Our target is a HipA N-terminal subdomain 1 domain-containing protein from Gordonia, possibly just one domain of it.

Here is the target sequence: MGFMGKENTPETNYLEDTGARFVRIELKDGRFRLIGQFFSPSEYEFSYSLDADATRQFADLLGLPLDDEFLAAVAARFERSNSQIEDFLKDNEIPHMFWNHWETPDGPW

And here is the nanobody we start from: QVQLVESGGGLVQPGRSLRLSCAASGYTLNNRNIAWYRQAPGKQRELVASILDESNIYYADSVKGRFTISRDNGKNTVYLQMNSLKPEDTAVYYCNVVTQNYWGQGTQVTVSS

A model of the two together, with the target as the first chain:
């Protein structure tokens, strides 16, 4: 993963970017993802991934087309809150794959 | 206004048990990743355990098999059952809503002969 500029595009929209906390949504190849990475006090990362059918279901329930404005509309609809997106996916039983990882803190500081 | 209140700490002898509670008000813990951290004097804060749901629970190696994290959504509370306590478990224990970075005030656990 290279060094990236934090710019919103039709394929990537950053919901949170505070230097130690990064949350983004993506729409690539018709597949929606929500990705988070937190570096402090411990490194924690997670993702929610929808396949193409689940992505269409998600968009249909929101009443949003899967176009160049989709991610911006999702970000606005959920007030840039990943928790609201996660709740929506779970409350509406939208199929998704979840993954996470904790990196334990080490040593004295 | 969001409040997380830890309770259940105390002074106990090695080998005994304590159950910590983290009760939330002004915020619903359901579907949230909730973590317990601990910090001993002069040490860095250490992740102890976390729970997102029953299939997504993490334990630090130092507490596996001795500590159990659980959630009661009806009481909006997360628990840390701490069995077989050791002196090295002595610390202030904090609960944390990982995604929102909300923290409680902490509860002191002291394990001493």

Residues are numbered sequentially along each chain, without an antibody numbering scheme. Nothing here is measured in a lab: every structure and every outcome is a computer prediction.

The site on the target has two parts. Its strands present an aromatic surface of Phe38, Tyr44, Phe46, Tyr48, Phe98 and Trp102, bordered by loop residues such as Pro41, His96 and Thr104. Its helical part is polar, with Asn82, Ser83, Glu86, Asp87 and Lys90. Initially, the binder's CDR1 reaches Asp87, while CDR2, CDR3 and some framework residues lie against the aromatic surface and its loops.

## Candidate 1: position 98

We begin in CDR3. Versus the starting design, glycine in place of Val98 is predicted to bind far worse. The valine rests against the target's Phe38, Tyr44 and Trp102, and its backbone hydrogen-bonds to Arg21. With glycine, no reliable binding arrangement emerges. Removing the side chain probably empties an important hydrophobic space and loosens the loop.

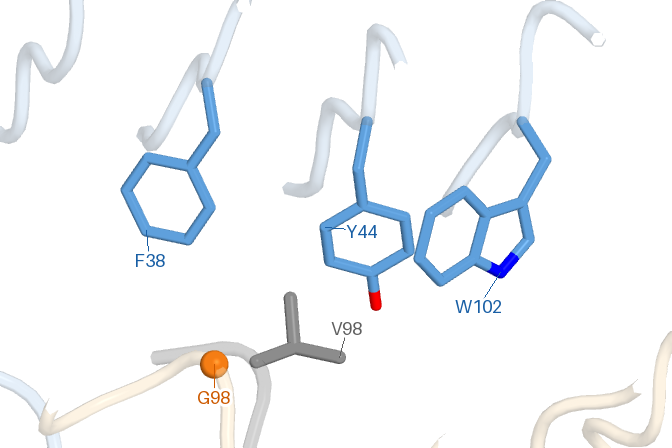
Glycine (orange, as for all new side chains) in place of Val98 (gray, as for old ones), overlaid on the earlier pose with target Phe38, Tyr44 and Trp102 (blue). Here and below, any dashes link polar atoms that lie close in one sampled model; the discussion ignores those that don't recur across predictions.

## Candidate 2: position 52

With tyrosine in place of Leu52, in CDR2, predicted binding outperforms the running best. Either residue lies against the target's Phe98, which an aromatic ring may suit better. The interface also shifts: binder Tyr27 gains a hydrogen bond and packing with target Asp87, while binder Val98 loses target Arg21 and Phe38. The benefit may therefore be partly indirect. We carry Tyr52 forward.

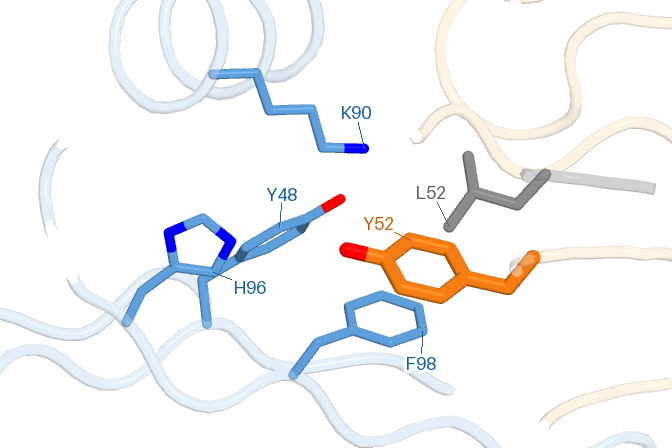
Tyrosine in place of Leu52, with target Tyr48, Lys90, His96 and Phe98.

## Candidate 3: position 58

Next is tryptophan in place of Tyr58, also in CDR2, which hurts predicted binding severely. The tyrosine leans on the target's Trp102 and hydrogen-bonds to Thr104. Tryptophan touches both but forms no such bond. The missing hydroxyl or the bulkier ring could be responsible, though the contacts hardly explain so large a drop.

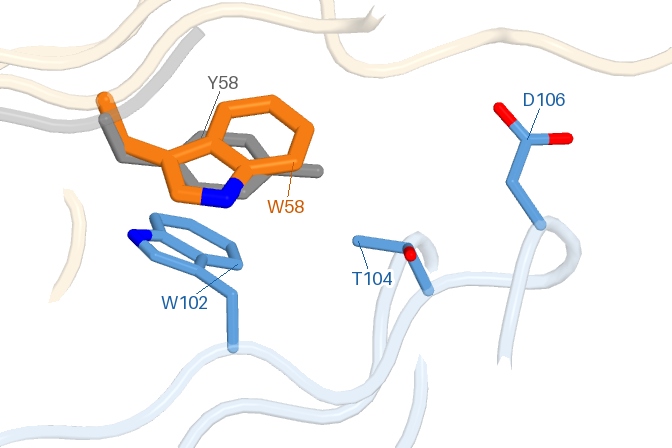
Tryptophan in place of Tyr58, with target Trp102, Thr104 and Asp106.

## Candidate 4: position 58

Looking at histidine in place of Tyr58, the computed verdict is unfavorable. The smaller ring still meets the target's Trp102 but lacks the bond to Thr104, perhaps for want of reach. Farther away, binder Tyr27 lets go of target Asp87.

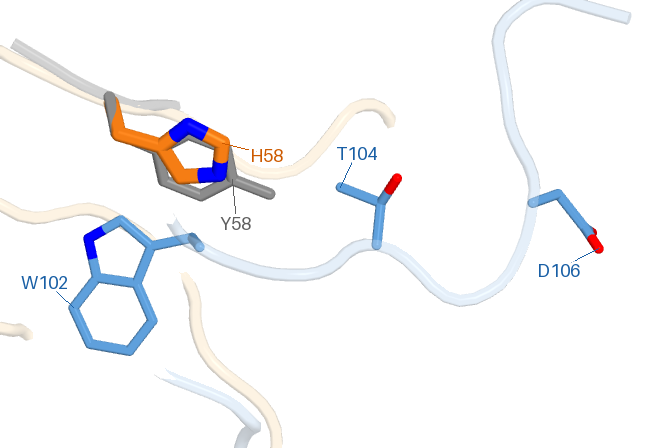
Histidine in place of Tyr58, with target Trp102, Thr104 and Asp106.

## Candidate 5: position 27

Versus the running best, phenylalanine in place of Tyr27 is expected to bind far worse. This CDR1 tyrosine sits against the target's Asp87 and hydrogen-bonds to it. Phenylalanine differs only by the hydroxyl, yet holds no lasting contact with the target. That suggests the hydroxyl anchors the ring beside the carboxylate.

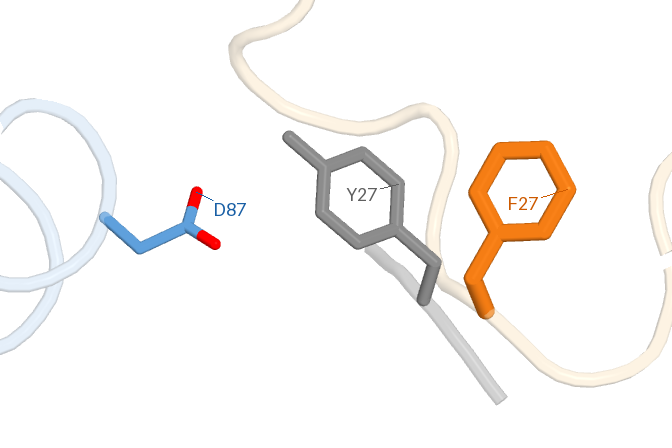
Phenylalanine in place of Tyr27, with target Asp87.

## Candidate 6: position 99

With leucine in place of Thr99, in CDR3, modelled binding falls far short of the running best. Threonine nestles against the target's Phe38, Tyr44 and Phe46 while hydrogen-bonding to Glu86. Leucine keeps the aromatic contacts but loses Glu86, and its backbone bonds to target Arg21 instead of Asn82. This spot seems to need a small residue that serves both nonpolar and acidic neighbors.

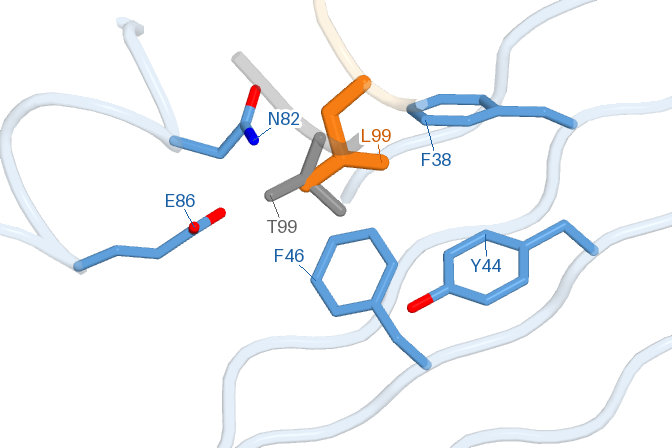
Leucine in place of Thr99, with target Phe38, Tyr44, Phe46, Asn82 and Glu86.

## Candidate 7: position 56

Now we try leucine in place of Asn56, in CDR2, which does great harm to predicted binding. In the running best, the asparagine hydrogen-bonds to the target's Asn100. Leucine is similar in size but its side chain cannot hydrogen-bond, and the complex cannot be placed with confidence. A polar group may matter here, although we have no new contacts to inspect.

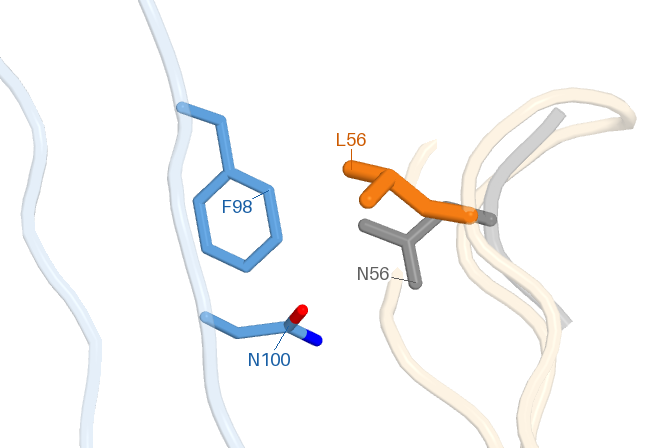
Leucine in place of Asn56, with target Phe98 and Asn100.

## Candidate 8: position 33

For isoleucine in place of Asn33, in CDR1, the predicted verdict is unfavorable. A hydrogen bond to the target's Tyr44 becomes simple packing against it, and binder Tyr58 loses its bond to target Thr104. Even beside an aromatic residue, hydrophobic contact is apparently a poor trade for a well-placed polar one.

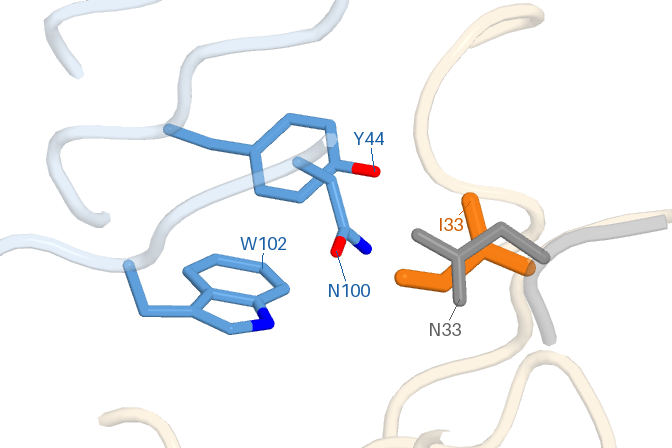
Isoleucine in place of Asn33, with target Tyr44, Asn100 and Trp102.

## Candidate 9: position 58

Versus the running best, isoleucine in place of Tyr58 is predicted to bind worse. It keeps contact with the target's Trp102 but cannot bond to Thr104. A new contact between binder Glu46 and target Trp109 does not appear to compensate.

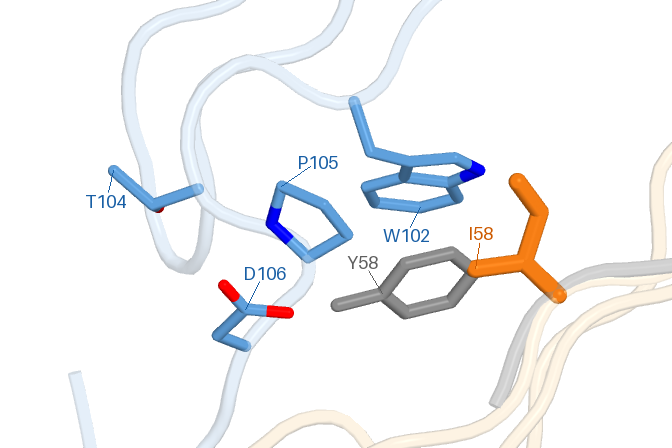
Isoleucine in place of Tyr58, with target Trp102, Thr104, Pro105 and Asp106.

## Candidate 10: position 58

With serine in place of Tyr58, computed binding trails the running best by a wide margin. Serine only grazes the target's Trp102 and makes no bond to Thr104, while binder Tyr27 loses target Asp87. A hydroxyl seems of little use without the ring that carries it outward and supplies the packing.

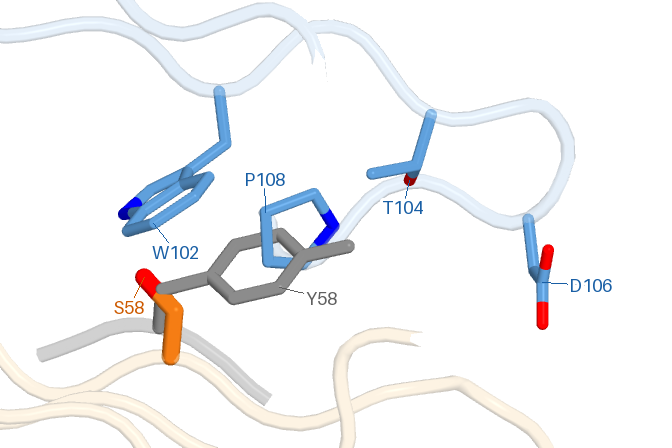
Serine in place of Tyr58, with target Trp102, Thr104, Asp106 and Pro108.

## Candidate 11: position 58

Then comes valine in place of Tyr58, which hurts predicted binding. Like histidine and isoleucine, it retains the target's Trp102 and gives up the bond to Thr104. A medium-sized side chain seems to do part of the job, serine being too small and tryptophan perhaps too bulky. Tyrosine stays.

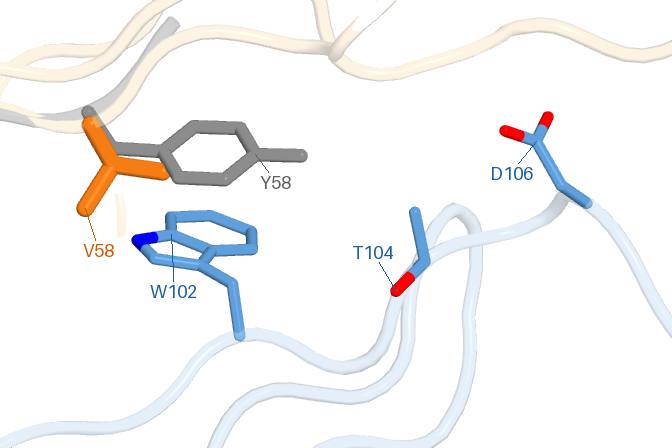
Valine in place of Tyr58, with target Trp102, Thr104 and Asp106.

## Candidate 12: position 100

Looking at threonine in place of Gln100, in CDR3, the computed verdict is favorable. Glutamine rests on the target's Ser83, which threonine merely brushes, so the gain probably arises elsewhere. Binder Arg32 gives up target Asp91, escapes the like charge of Lys90 and forms a salt bridge with Glu86. The backbone hydrogen bond to target Lys90 passes from binder Asn31 to Thr28. The shorter side chain may let CDR1 settle better against the helix. Thr100 joins Tyr52 in the running best.

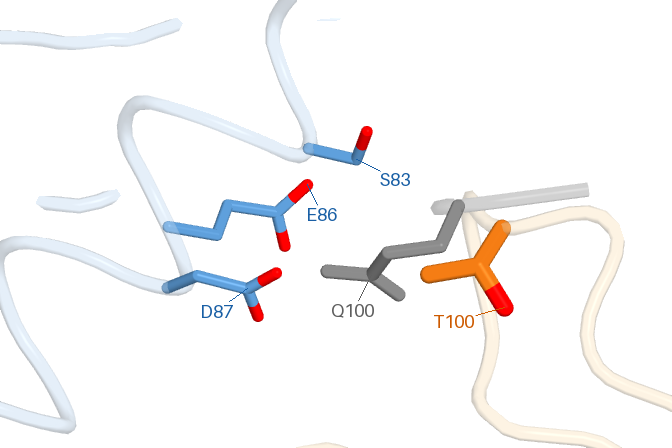
Threonine in place of Gln100, with target Ser83, Glu86 and Asp87.

## Candidate 13: position 32

Versus the running best, tyrosine in place of Arg32 is expected to bind far worse. This CDR1 arginine forms salt bridges with the target's Glu86 and Asp87. Tyrosine still hydrogen-bonds to Asp87 and touches Lys90, but it is neutral and loses Glu86. The acidic pair appears to want a positive charge.

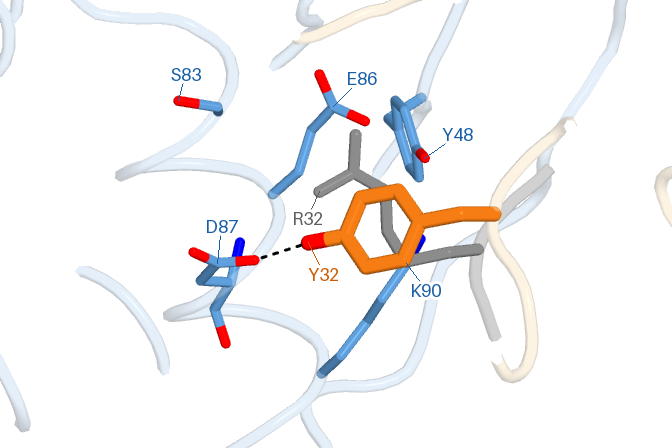
Tyrosine in place of Arg32, with target Tyr48, Ser83, Glu86, Asp87 and Lys90.

## Candidate 14: position 50

With threonine in place of Ser50, in CDR2, predicted binding lags far behind the running best. Serine both touches and hydrogen-bonds to the target's Trp102, whereas threonine only touches it. Binder Arg32 also slips from target Glu86 back toward Lys90 and Asp91. In a tight space, one added methyl group may be enough to displace the hydroxyl.

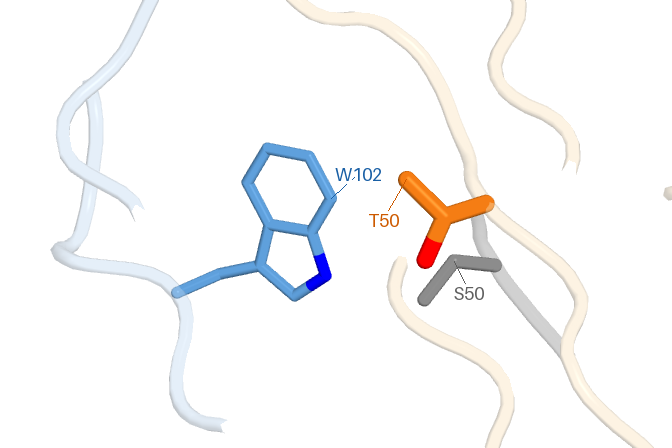
Threonine in place of Ser50, with target Trp102.

## Candidate 15: position 56

We turn to aspartate in place of Asn56, which weakens predicted binding. The asparagine now lies against the target's Phe98, while aspartate scarcely reaches Phe98 or Asn100. Binder Arg32 again drifts toward target Lys90 and Asp91. A negative charge is plausibly unwelcome against an aromatic ring; taken with the leucine result, this points to a polar but neutral residue.

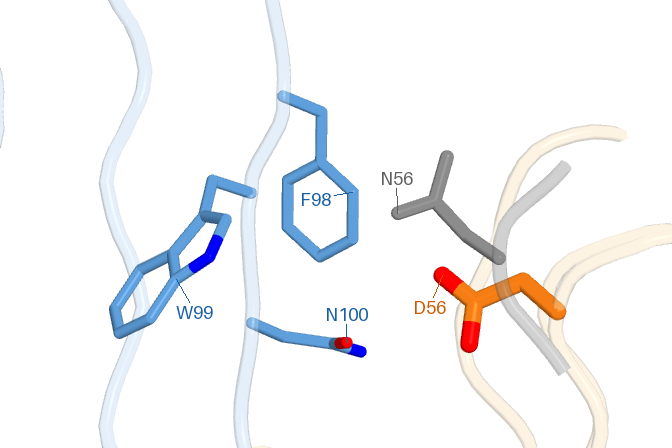
Aspartate in place of Asn56, with target Phe98, Trp99 and Asn100.

## Candidate 16: position 100

For glutamate in place of Thr100, the modelled verdict is unfavorable. Glutamate hydrogen-bonds to the target's Ser83, which threonine hardly meets, but binder Tyr27 loses target Asp87 and binder Thr28 loses target Lys90. As with glutamine, a longer side chain may unsettle CDR1, and a negative charge near the acidic helix could add to the cost. A new local bond does not guarantee a better interface.

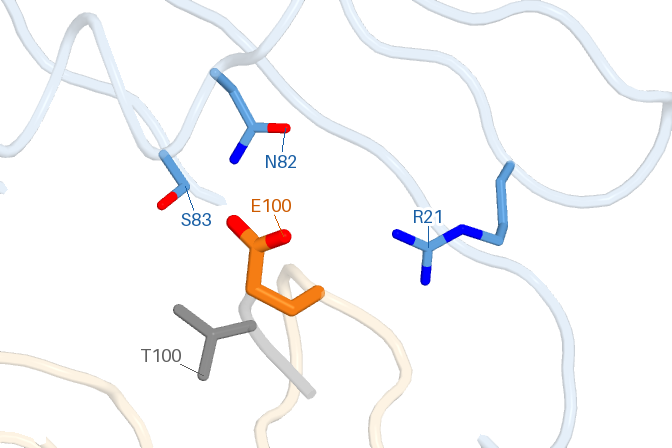
Glutamate in place of Thr100, with target Arg21, Asn82 and Ser83.

## Candidate 17: position 50

Versus the running best, leucine in place of Ser50 is predicted to bind far worse. Leucine cannot reproduce the serine's hydrogen bond to the target's Trp102, and no dependable model of the complex results. Together with threonine, it suggests there is little room beside that ring.

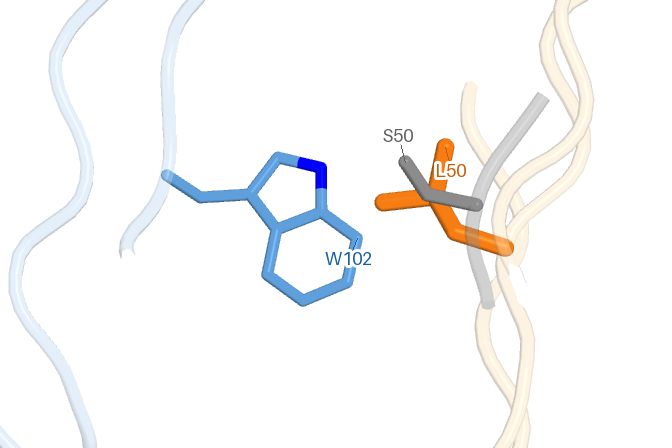
Leucine in place of Ser50, with target Trp102.

## Candidate 18: position 27

With asparagine in place of Tyr27, computed binding is far below the running best. The tyrosine bonds to the target's Asp87 and by now also rests on Lys90. Asparagine makes no persistent contact, and binder Arg32 loses target Glu86. Phenylalanine has the ring and asparagine the polarity, but this position seems to need both.

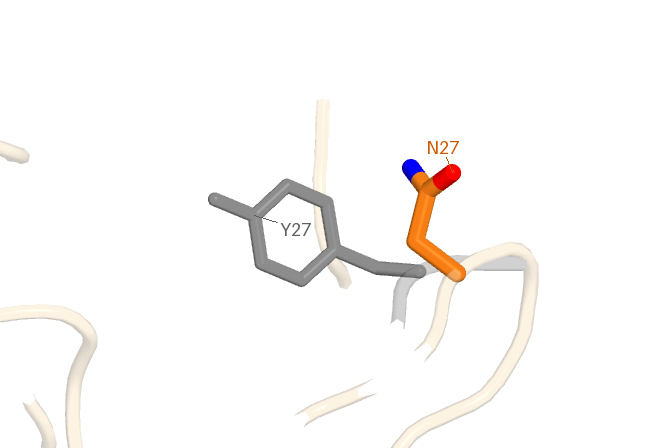
Asparagine in place of Tyr27, with the old binder overlaid on the new pose and no target residue near enough to draw.

## Candidate 19: position 28

Here we have glycine in place of Thr28, in CDR1, which hurts predicted binding. The threonine's backbone hydrogen-bonds to the target's Lys90. Glycine could make the same bond in principle, yet it keeps no stable contact, and binder Arg32 trades target Glu86 for Asp91. Added flexibility may cost the loop its shape.

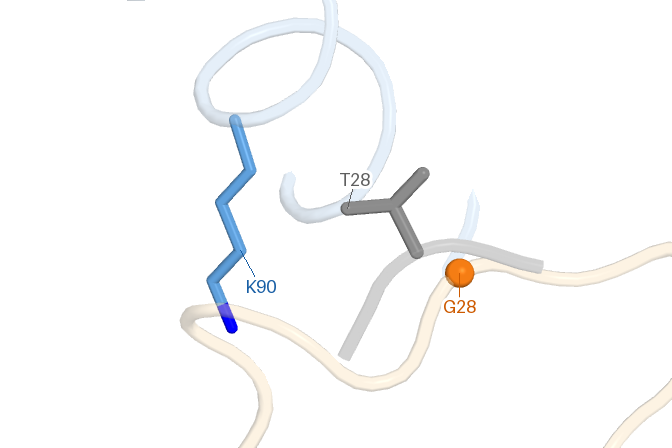
Glycine in place of Thr28, with target Lys90.

## What the target asks of a binder

The best design overall is candidate 12, with tyrosine in place of Leu52 and threonine in place of Gln100. It is predicted to bind far better than the start, though confidence in its interface is only moderate.

Its sequence is: QVQLVESGGGLVQPGRSLRLSCAASGYTLNNRNIAWYRQAPGKQRELVASIYDESNIYYADSVKGRFTISRDNGKNTVYLQMNSLKPEDTAVYYCNVVTTNYWGQGTQVTVSS

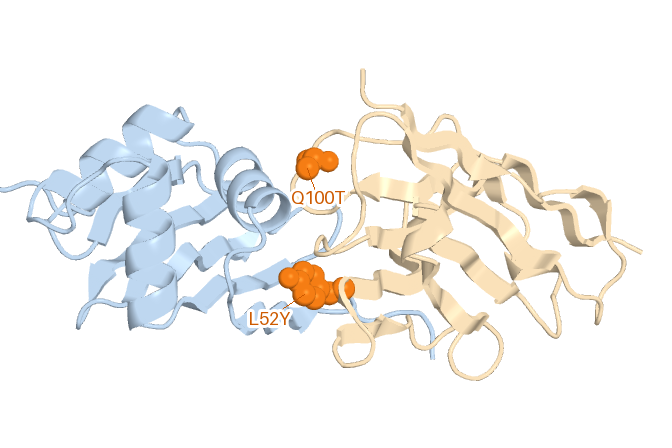
The whole final complex, with the target pale blue, the binder pale orange and the side chains that differ from the start as orange spheres.

Along the target's helix, the predictions favor a positive charge at binder position 32, where arginine bridges Glu86 and Asp87. They also favor the binder's Tyr27, with its hydroxyl on target Asp87, and Thr28, with its backbone on target Lys90. At binder position 100, short, neutral threonine is preferred to glutamine or glutamate.

On the aromatic surface, they favor close fit, often with a polar group. The binder's Val98 supplies hydrophobic contact with target Tyr44 and Trp102, and its Thr99 links the target's rings to Glu86. Small Ser50 and aromatic Tyr58 on the binder both meet target Trp102. Binder Tyr52 and neutral Asn56 cover target Phe98, with the tyrosine also bonding to His96, and binder Asn33 bonds to target Tyr44.

The predictions argue against glycine at binder positions 28 and 98, added bulk at 50, acidic residues at 56 and 100, and every replacement tried at 27, 32 and 58. They also argue against swapping polar residues for purely hydrophobic ones at 33, 50, 56 and 99. However greasy this surface looks, the modelled interface favors side chains that combine packing with well-placed hydrogen bonds.